# Reading a minibinder's interface with a phosphotransferase domain

The covered surface of the target combines a helix bearing exposed hydrophobic side chains, the edge of a strand rich in aromatic residues, and a rim of charged groups. It belongs to an aminoglycoside phosphotransferase domain-containing protein from Pleosporales, and the binder is a 79-residue minibinder with two helices and three strands. Nothing here is measured: all structures and binding effects are computed predictions.

Target sequence: MPGYLIRRFLDDTVVKIGRRVMLDERPTLDLAACLKLPVPHVHESQSLDGEAWIRMSFVPGERLDVFWPSMTVEEKDSICGAVRDCRQYSDYSNGPYPDEAKFSLFYLDLVKSVPDPILFSHGDFAQHNILVKDGAVTGLLDWEYAGWYPEYWECIEFSERPCKHKDWKIRAKEIFSQCYDNELTHHQAIVHWQRP

Starting binder sequence: MLIVFKVAVLSKEDVKAIKEGKNVSPSEIKKKSEAKAKEIAEKAKKLAKKYGLSSKLKVEIEFRKKGKRPHHSIYIIEI

In silico complex, binder last:
């Protein structure tokens, strides 16, 4: 069960309420907007009685998981291309605060100290978190799991996440810029071996 | 500022052992993941000290299993 609630208001805003909203999502949405990703605009946020509120713009469009079965193969091809284009996150080499020298140096040294290349990632890149309208991606939602992950992580999660639409899952190579077949095979082998 | 590192649950070596029919304990995998997360968290704390940010950053490690694959997350949070 998610640790948050969502309410839409008549002024085309949405409020998300939960214990982790400020720590997990507000700064991430701000960064995603700086990277020009199609994300909700944050209007305000507050903490009250151990819960956090974030008020953001409503993003129009249809959820891709709902719309996908009604799409032609050509429409599916086009949307996968648009999703791939949206996933070309800038690797922000100076980190989330490039204008603050001490934070930038901290970030750069920390990234150099980990063994795998690290990329800013959505963390829950699921079909239901993608909004589409008029053949384009209009929204990427639910950034509460976002962060800096090993470069293969988002592809592995995409491939391992259950999805009703098998033709979506087989399109991983159309969506991700690199092939992580070795890492995927490793995850699948372990999931298979550890089934109760 | 929020930076989140995810520690890979499994290495290439772990997967190779499983393919060779060796037992791989979920508790040992969790221990390896925790040890790696602690290593990165300690590096983050040392770097924060180096740049005079120790009072401005909080480093937390969280193990998650609900609704997502088991993993450790390292949160580096501006306070």

Each step makes one or more replacements in the parent sequence, meaning the best binder so far, and is judged against it.

## The first helix and the strands

Step 1. Would the Asp14Glu variant be preferred over the parent sequence for engaging the target?

Prediction: No, the parent sequence is expected to bind better. Position 14, in the first helix, has no lasting contact with the target as either acid. Binder Arg64 loses its contact with target Tyr145, but the contacts do not clearly explain the decline.

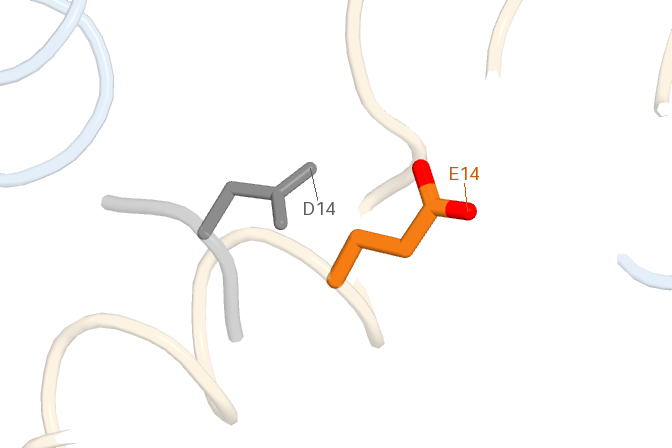
Asp14Glu, with the old binder laid onto the new pose, the old side chain gray and the new one orange; target residues, blue in close-ups, are too distant to be drawn. Only one of the repeated predictions is pictured each time, with dashes for its possible hydrogen bonds; the text goes by what most predictions agree on, which may be fewer bonds.

Step 2. In deciding which designs to keep, should we expect Ala8Pro to bind worse than the parent sequence?

Prediction: No, it is expected to bind better, and it becomes the parent sequence. Alanine, in the first strand, only grazes target Tyr152 and Trp153, whereas proline rests against target Pro150 and Trp153. Proline rings fit well against aromatic faces, which may explain the gain. The binder also shifts, giving up contacts made by its Leu10, Arg64 and Glu78.

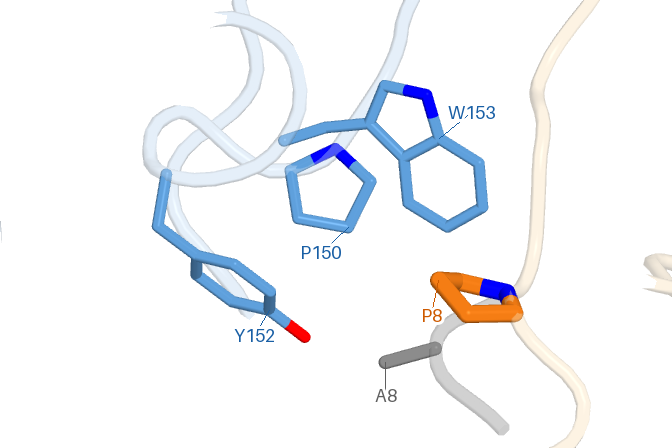
Ala8Pro with target Pro150, Tyr152 and Trp153.

Step 3. The budget covers only variants predicted to improve binding. Does Ile3Val qualify?

Prediction: It does not; modelled binding is flat. Isoleucine in the first strand lies against target Tyr107 and Trp148, while the shorter valine only brushes Trp148. That extra packing appears dispensable.

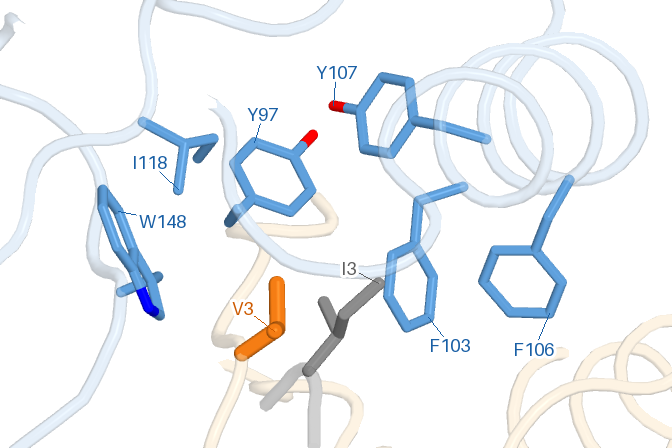
Ile3Val with nearby target residues, including Tyr107 and Trp148.

Step 4. Is Glu78Ile tolerated without loss of predicted affinity?

Prediction: Yes, computed affinity is about the same, and the parent sequence stays. Glutamate in the third strand just reaches target Phe103, and isoleucine finds no regular partner, so its hydrophobic surface seems to go unused. The binder shifts, its Ile18 and Pro26 leaving target Ala189 and Trp193 at no evident cost.

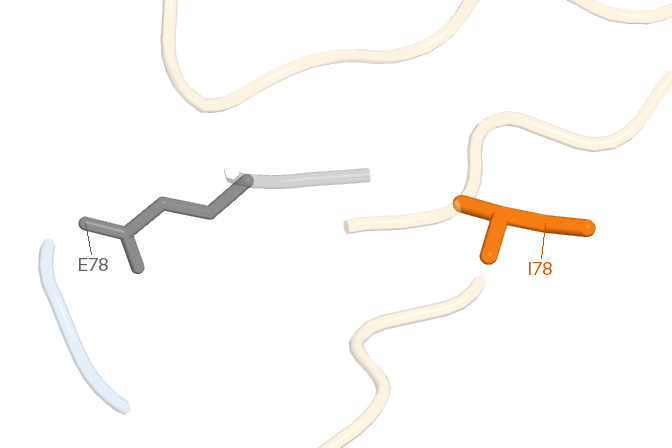
Glu78Ile, with the old binder laid onto the new pose and no target residue near enough to draw.

## The target's exposed helix and strand edge

Step 5. How does Lys43Glu rate: helpful, harmful or neutral?

Prediction: Neutral for modelled binding, so it is not carried forward. Lysine in the second helix touches target Ser113 and hydrogen-bonds to its backbone. Glutamate gives up that bond but lies against target Leu110 and Ser113, possibly an even trade.

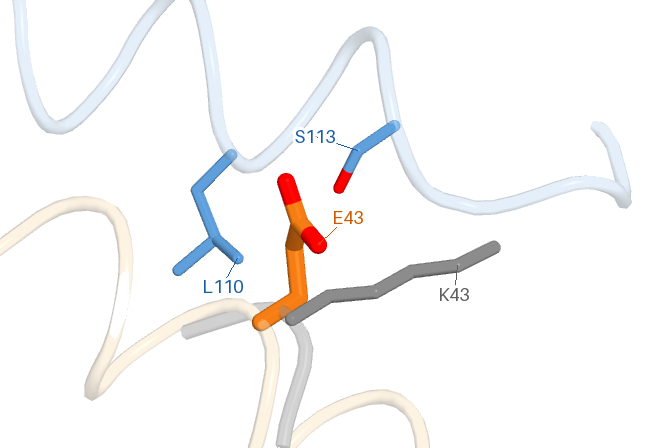
Lys43Glu with target Leu110 and Ser113.

Step 6. Lys19Ala/Leu53Met/Lys66Pro: keep or toss?

Prediction: Toss; predicted binding worsens greatly. Binder Leu53, in a loop, nestles among target Lys102, Phe103 and Phe106, while methionine retains only Phe106. In the first helix, position 19 trades target Thr185 for His186, and the binder shifts. Loop position 66 has no stable partner before or after. Poorer packing or a loop constrained by proline could be responsible, but the effects cannot be separated.

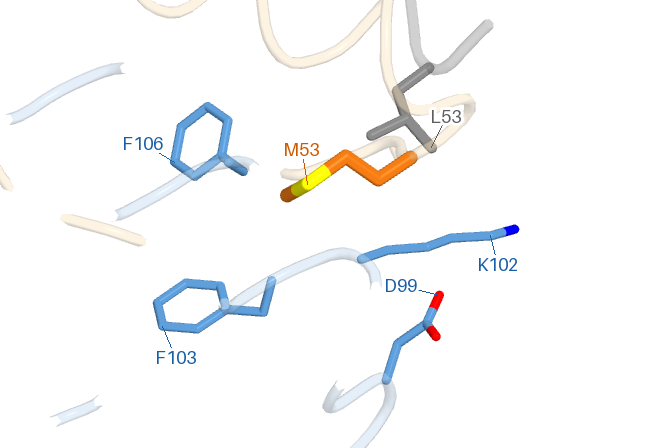
Leu53Met with target Asp99, Lys102, Phe103 and Phe106.

Step 7. Would Ile3Leu/Leu57Asp/Ile76Lys be preferred over the parent sequence?

Prediction: No, the parent sequence is expected to bind far better. Its Ile3 meets target Tyr107 and Trp148, and its Leu57 and Ile76, on the second and third strands, both meet target Phe106. The variant cannot be placed reliably, so its contacts are unknown. Burying charges beside a phenyl ring is costly and is a plausible cause, though no replacement is tested alone.

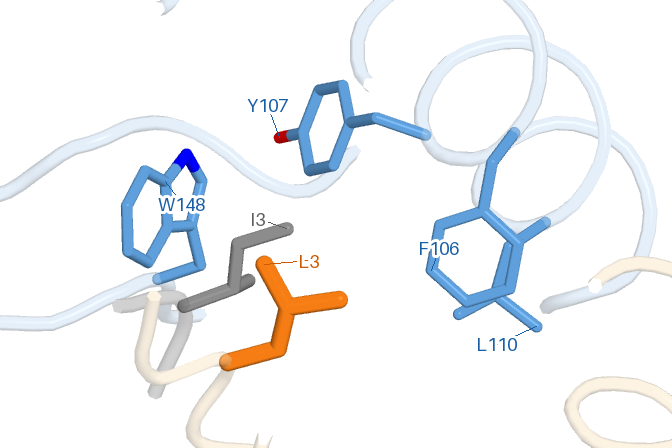
Ile3Leu with target Phe106, Tyr107, Leu110 and Trp148.

Step 8. As we choose designs to keep, should Pro8Ser be expected to bind worse than the parent sequence?

Prediction: Yes, its computed binding is worse. Proline's packing against target Pro150 and Trp153 disappears, and the small, polar serine merely skims target Tyr152. The binder moves, bringing its Leu10 to target Ile190 and its Arg69 to target His187, apparently without making up the loss. Alanine and serine thus both fall short of proline, supporting a role for its ring.

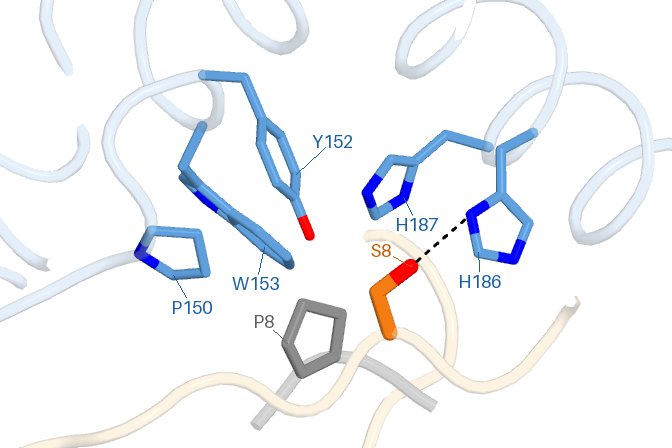
Pro8Ser with target Pro150, Tyr152, Trp153, His186 and His187.

Step 9. With funds only for predicted gains in binding, does Leu2Glu/Ile3Trp/Pro8Tyr qualify?

Prediction: It does not; modelled binding falls sharply. In the parent sequence's first strand, Leu2 covers target Pro27, Ile3 meets target Tyr107 and Trp148, and Pro8 meets target Pro150 and Trp153. No trustworthy arrangement emerges for the variant. Added charge and bulk may keep the strand from seating, but the blame cannot be assigned to one position.

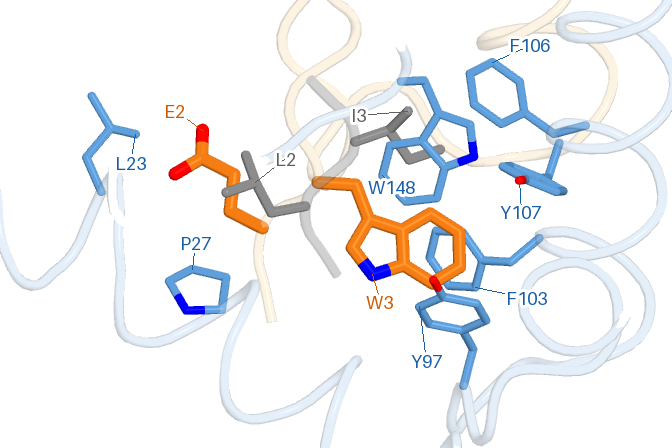
Ile3Trp and Leu2Glu, with the variant laid onto the earlier design's pose, near target residues including Pro27, Tyr107 and Trp148.

Step 10. Is Tyr51Leu tolerated without loss of modelled affinity?

Prediction: No, predicted affinity drops. Both side chains reach from the second helix to target Leu105 and Phe106, but only tyrosine touches and hydrogen-bonds to target Asp109. The salt bridge from binder Lys50 to Asp109 also goes. Hydrophobic packing alone seems insufficient where the target also presents an acid.

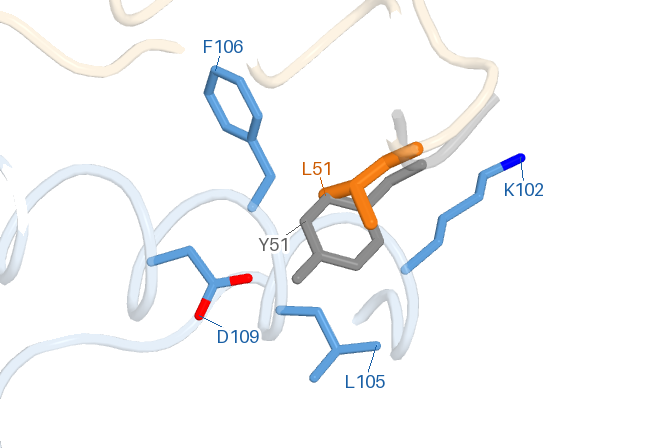
Tyr51Leu with target Lys102, Leu105, Phe106 and Asp109.

Step 11. How does Lys6Arg/Lys66Arg/Ile77Val rate: helpful, harmful or neutral?

Prediction: Helpful; computed binding improves, and all three replacements join Ala8Pro in the parent sequence. In the first strand, Arg6 keeps lysine's backbone pairing with target Trp148 and its contact with target Tyr149. It adds a salt bridge to target Asp24, hydrogen bonds to the backbone of target Tyr145 and Ala146, and packing against Tyr145. Arginine's broad guanidinium group is well suited to such clustered acceptors.

Binder position 66, previously unengaged, now hydrogen-bonds through its backbone to target Tyr145, while position 77 in the third strand still lacks a partner. Binder Leu2, Lys12 and Val15 gain contacts too. Arg6 changes its contacts most, but the credit belongs to the set.

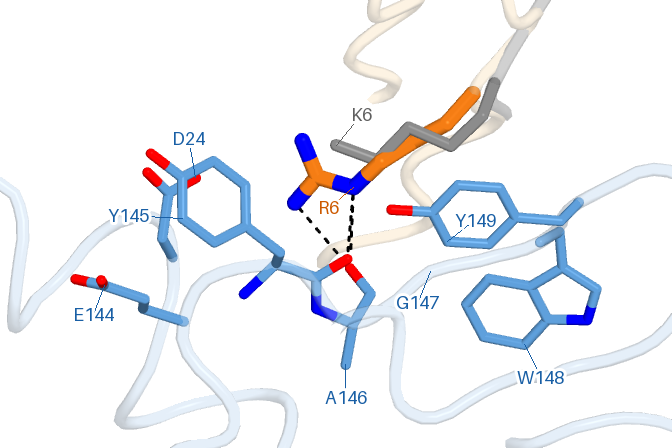
Lys6Arg with target Asp24 and the stretch from Glu144 to Tyr149.

## The binder's helices and the charged rim

Step 12. Glu20Arg: keep or toss?

Prediction: Either; modelled binding is essentially unaffected, so the parent sequence stands. Neither residue at this first-helix position holds a target contact, which probably explains why reversing the charge matters little. Binder Lys12 loses target Tyr180 and binder Arg66 loses its bond to target Tyr145, suggesting that neither contact is essential.

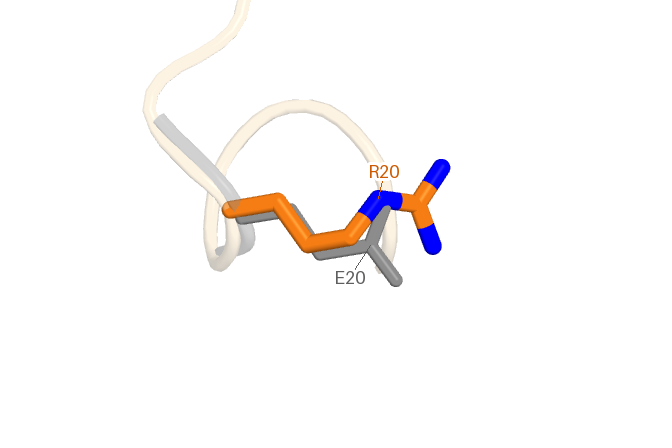
Glu20Arg, with no target residue close enough to be drawn.

Step 13. Would Ile18Leu be preferred over the parent sequence for engaging the target?

Prediction: No; neither is expected to bind better. Isoleucine in the first helix has no persistent contact in this parent sequence, whereas leucine reaches target Ala189. Binder Ala44 also gains target Phe106. These gains may be offset as binder Lys12 loses its backbone bond to target Tyr152 and binder Lys36 its salt bridge to target Asp116.

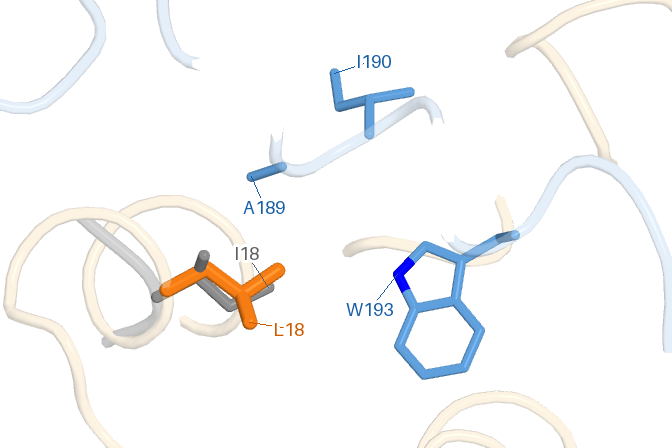
Ile18Leu with target Ala189, Ile190 and Trp193.

Step 14. In sorting designs to keep, should we expect Glu39Pro to bind worse than the parent sequence?

Prediction: Yes, predicted binding is far worse. Glutamate only brushes target Pro115 and proline makes no lasting contact, so little is lost directly. However, position 39 lies within the second helix, which proline may distort because it cannot donate a backbone hydrogen bond. Distant contacts also change, including loss of the salt bridge between binder Arg6 and target Asp24.

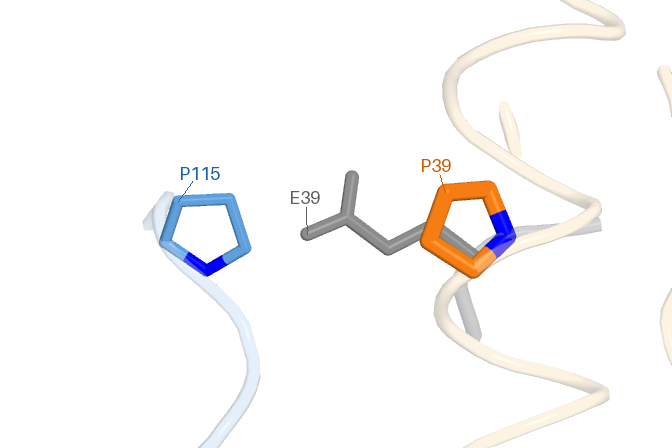
Glu39Pro with target Pro115.

Step 15. If only predicted improvements fit the budget, does Tyr75Arg qualify?

Prediction: It does not; computed binding is level. Tyrosine in the third strand hydrogen-bonds to target Arg20 and Asp24 and leans on target Leu23. Arginine instead forms a salt bridge with Asp24, while binder Arg6 loses its own bridge to that acid and binder Glu62 loses its bridge to Arg20. The charged groups appear to swap partners without net benefit.

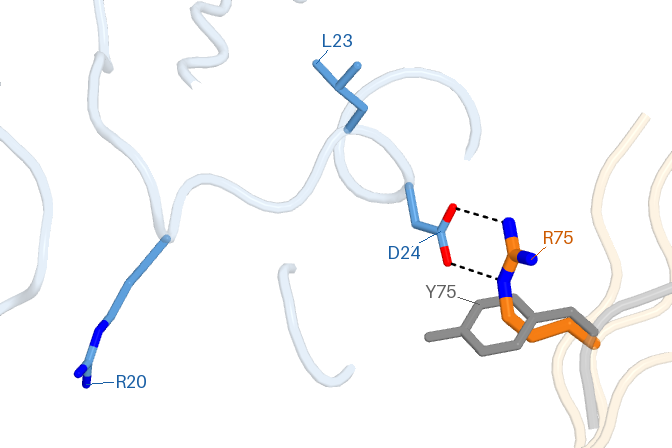
Tyr75Arg with target Arg20, Leu23 and Asp24.

Step 16. Is Ile29Asn/Ala48Leu/Lys65Tyr tolerated without loss of predicted affinity?

Prediction: Yes, expected affinity is roughly unchanged, and the parent sequence stays. In the second helix, position 29 touches target Trp193 as either residue, and Leu48 settles against target Phe106, which alanine hardly reaches. Loop position 65 loses target Pro196. Elsewhere, binder Phe5 gains target Tyr107 while binder Leu57 loses Phe106, among other changes that may cancel out.

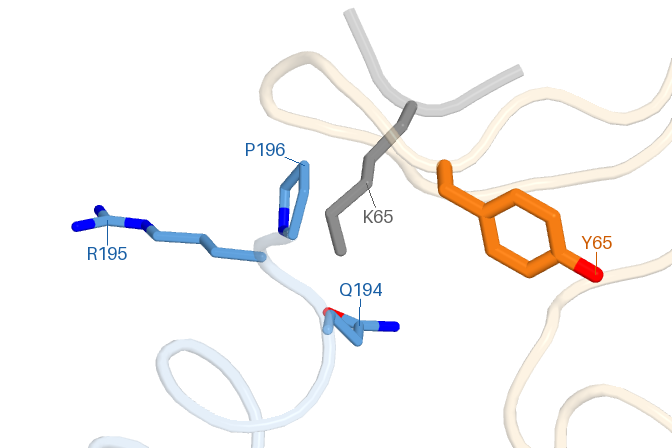
Lys65Tyr with target Gln194, Arg195 and Pro196.

## The whole interface

The best design is the one from step 11, carrying Lys6Arg/Ala8Pro/Lys66Arg/Ile77Val. It is predicted to bind far better than the starting binder, and its interface is modelled with confidence.

Final binder sequence: MLIVFRVPVLSKEDVKAIKEGKNVSPSEIKKKSEAKAKEIAEKAKKLAKKYGLSSKLKVEIEFRKRGKRPHHSIYIVEI

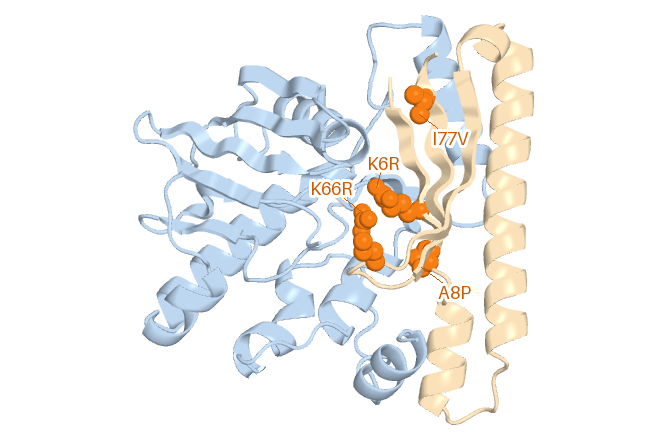
The whole final complex, with the target pale blue, the binder pale orange and the side chains that differ from the start as orange spheres.

The predictions favor a first strand that pairs with target Trp148 through the backbone of binder positions 4 and 6, with proline at position 8 against target Pro150 and Trp153. They also favor arginine at position 6, reaching target Asp24 and the nearby backbone, although it is tested only alongside Lys66Arg/Ile77Val.

Around target Phe103, Phe106 and Leu110, the favored design presents hydrophobic side chains: Phe5, Leu47, Leu53, Leu57 and Ile76. At binder position 51, tyrosine is preferred to leucine, probably because it both packs and bonds to target Asp109.

The predictions argue against proline within the second helix at position 39, alanine or serine at 8 and, for unclear reasons, glutamate at 14. Combined replacements also caution against charges facing target Phe106 and against crowding the first strand with large aromatics and an acid. The replacements tried singly at binder positions 18, 20, 43, 75 and 78, like valine at 3, leave predicted binding about the same, so a new contact is best weighed against whatever it displaces.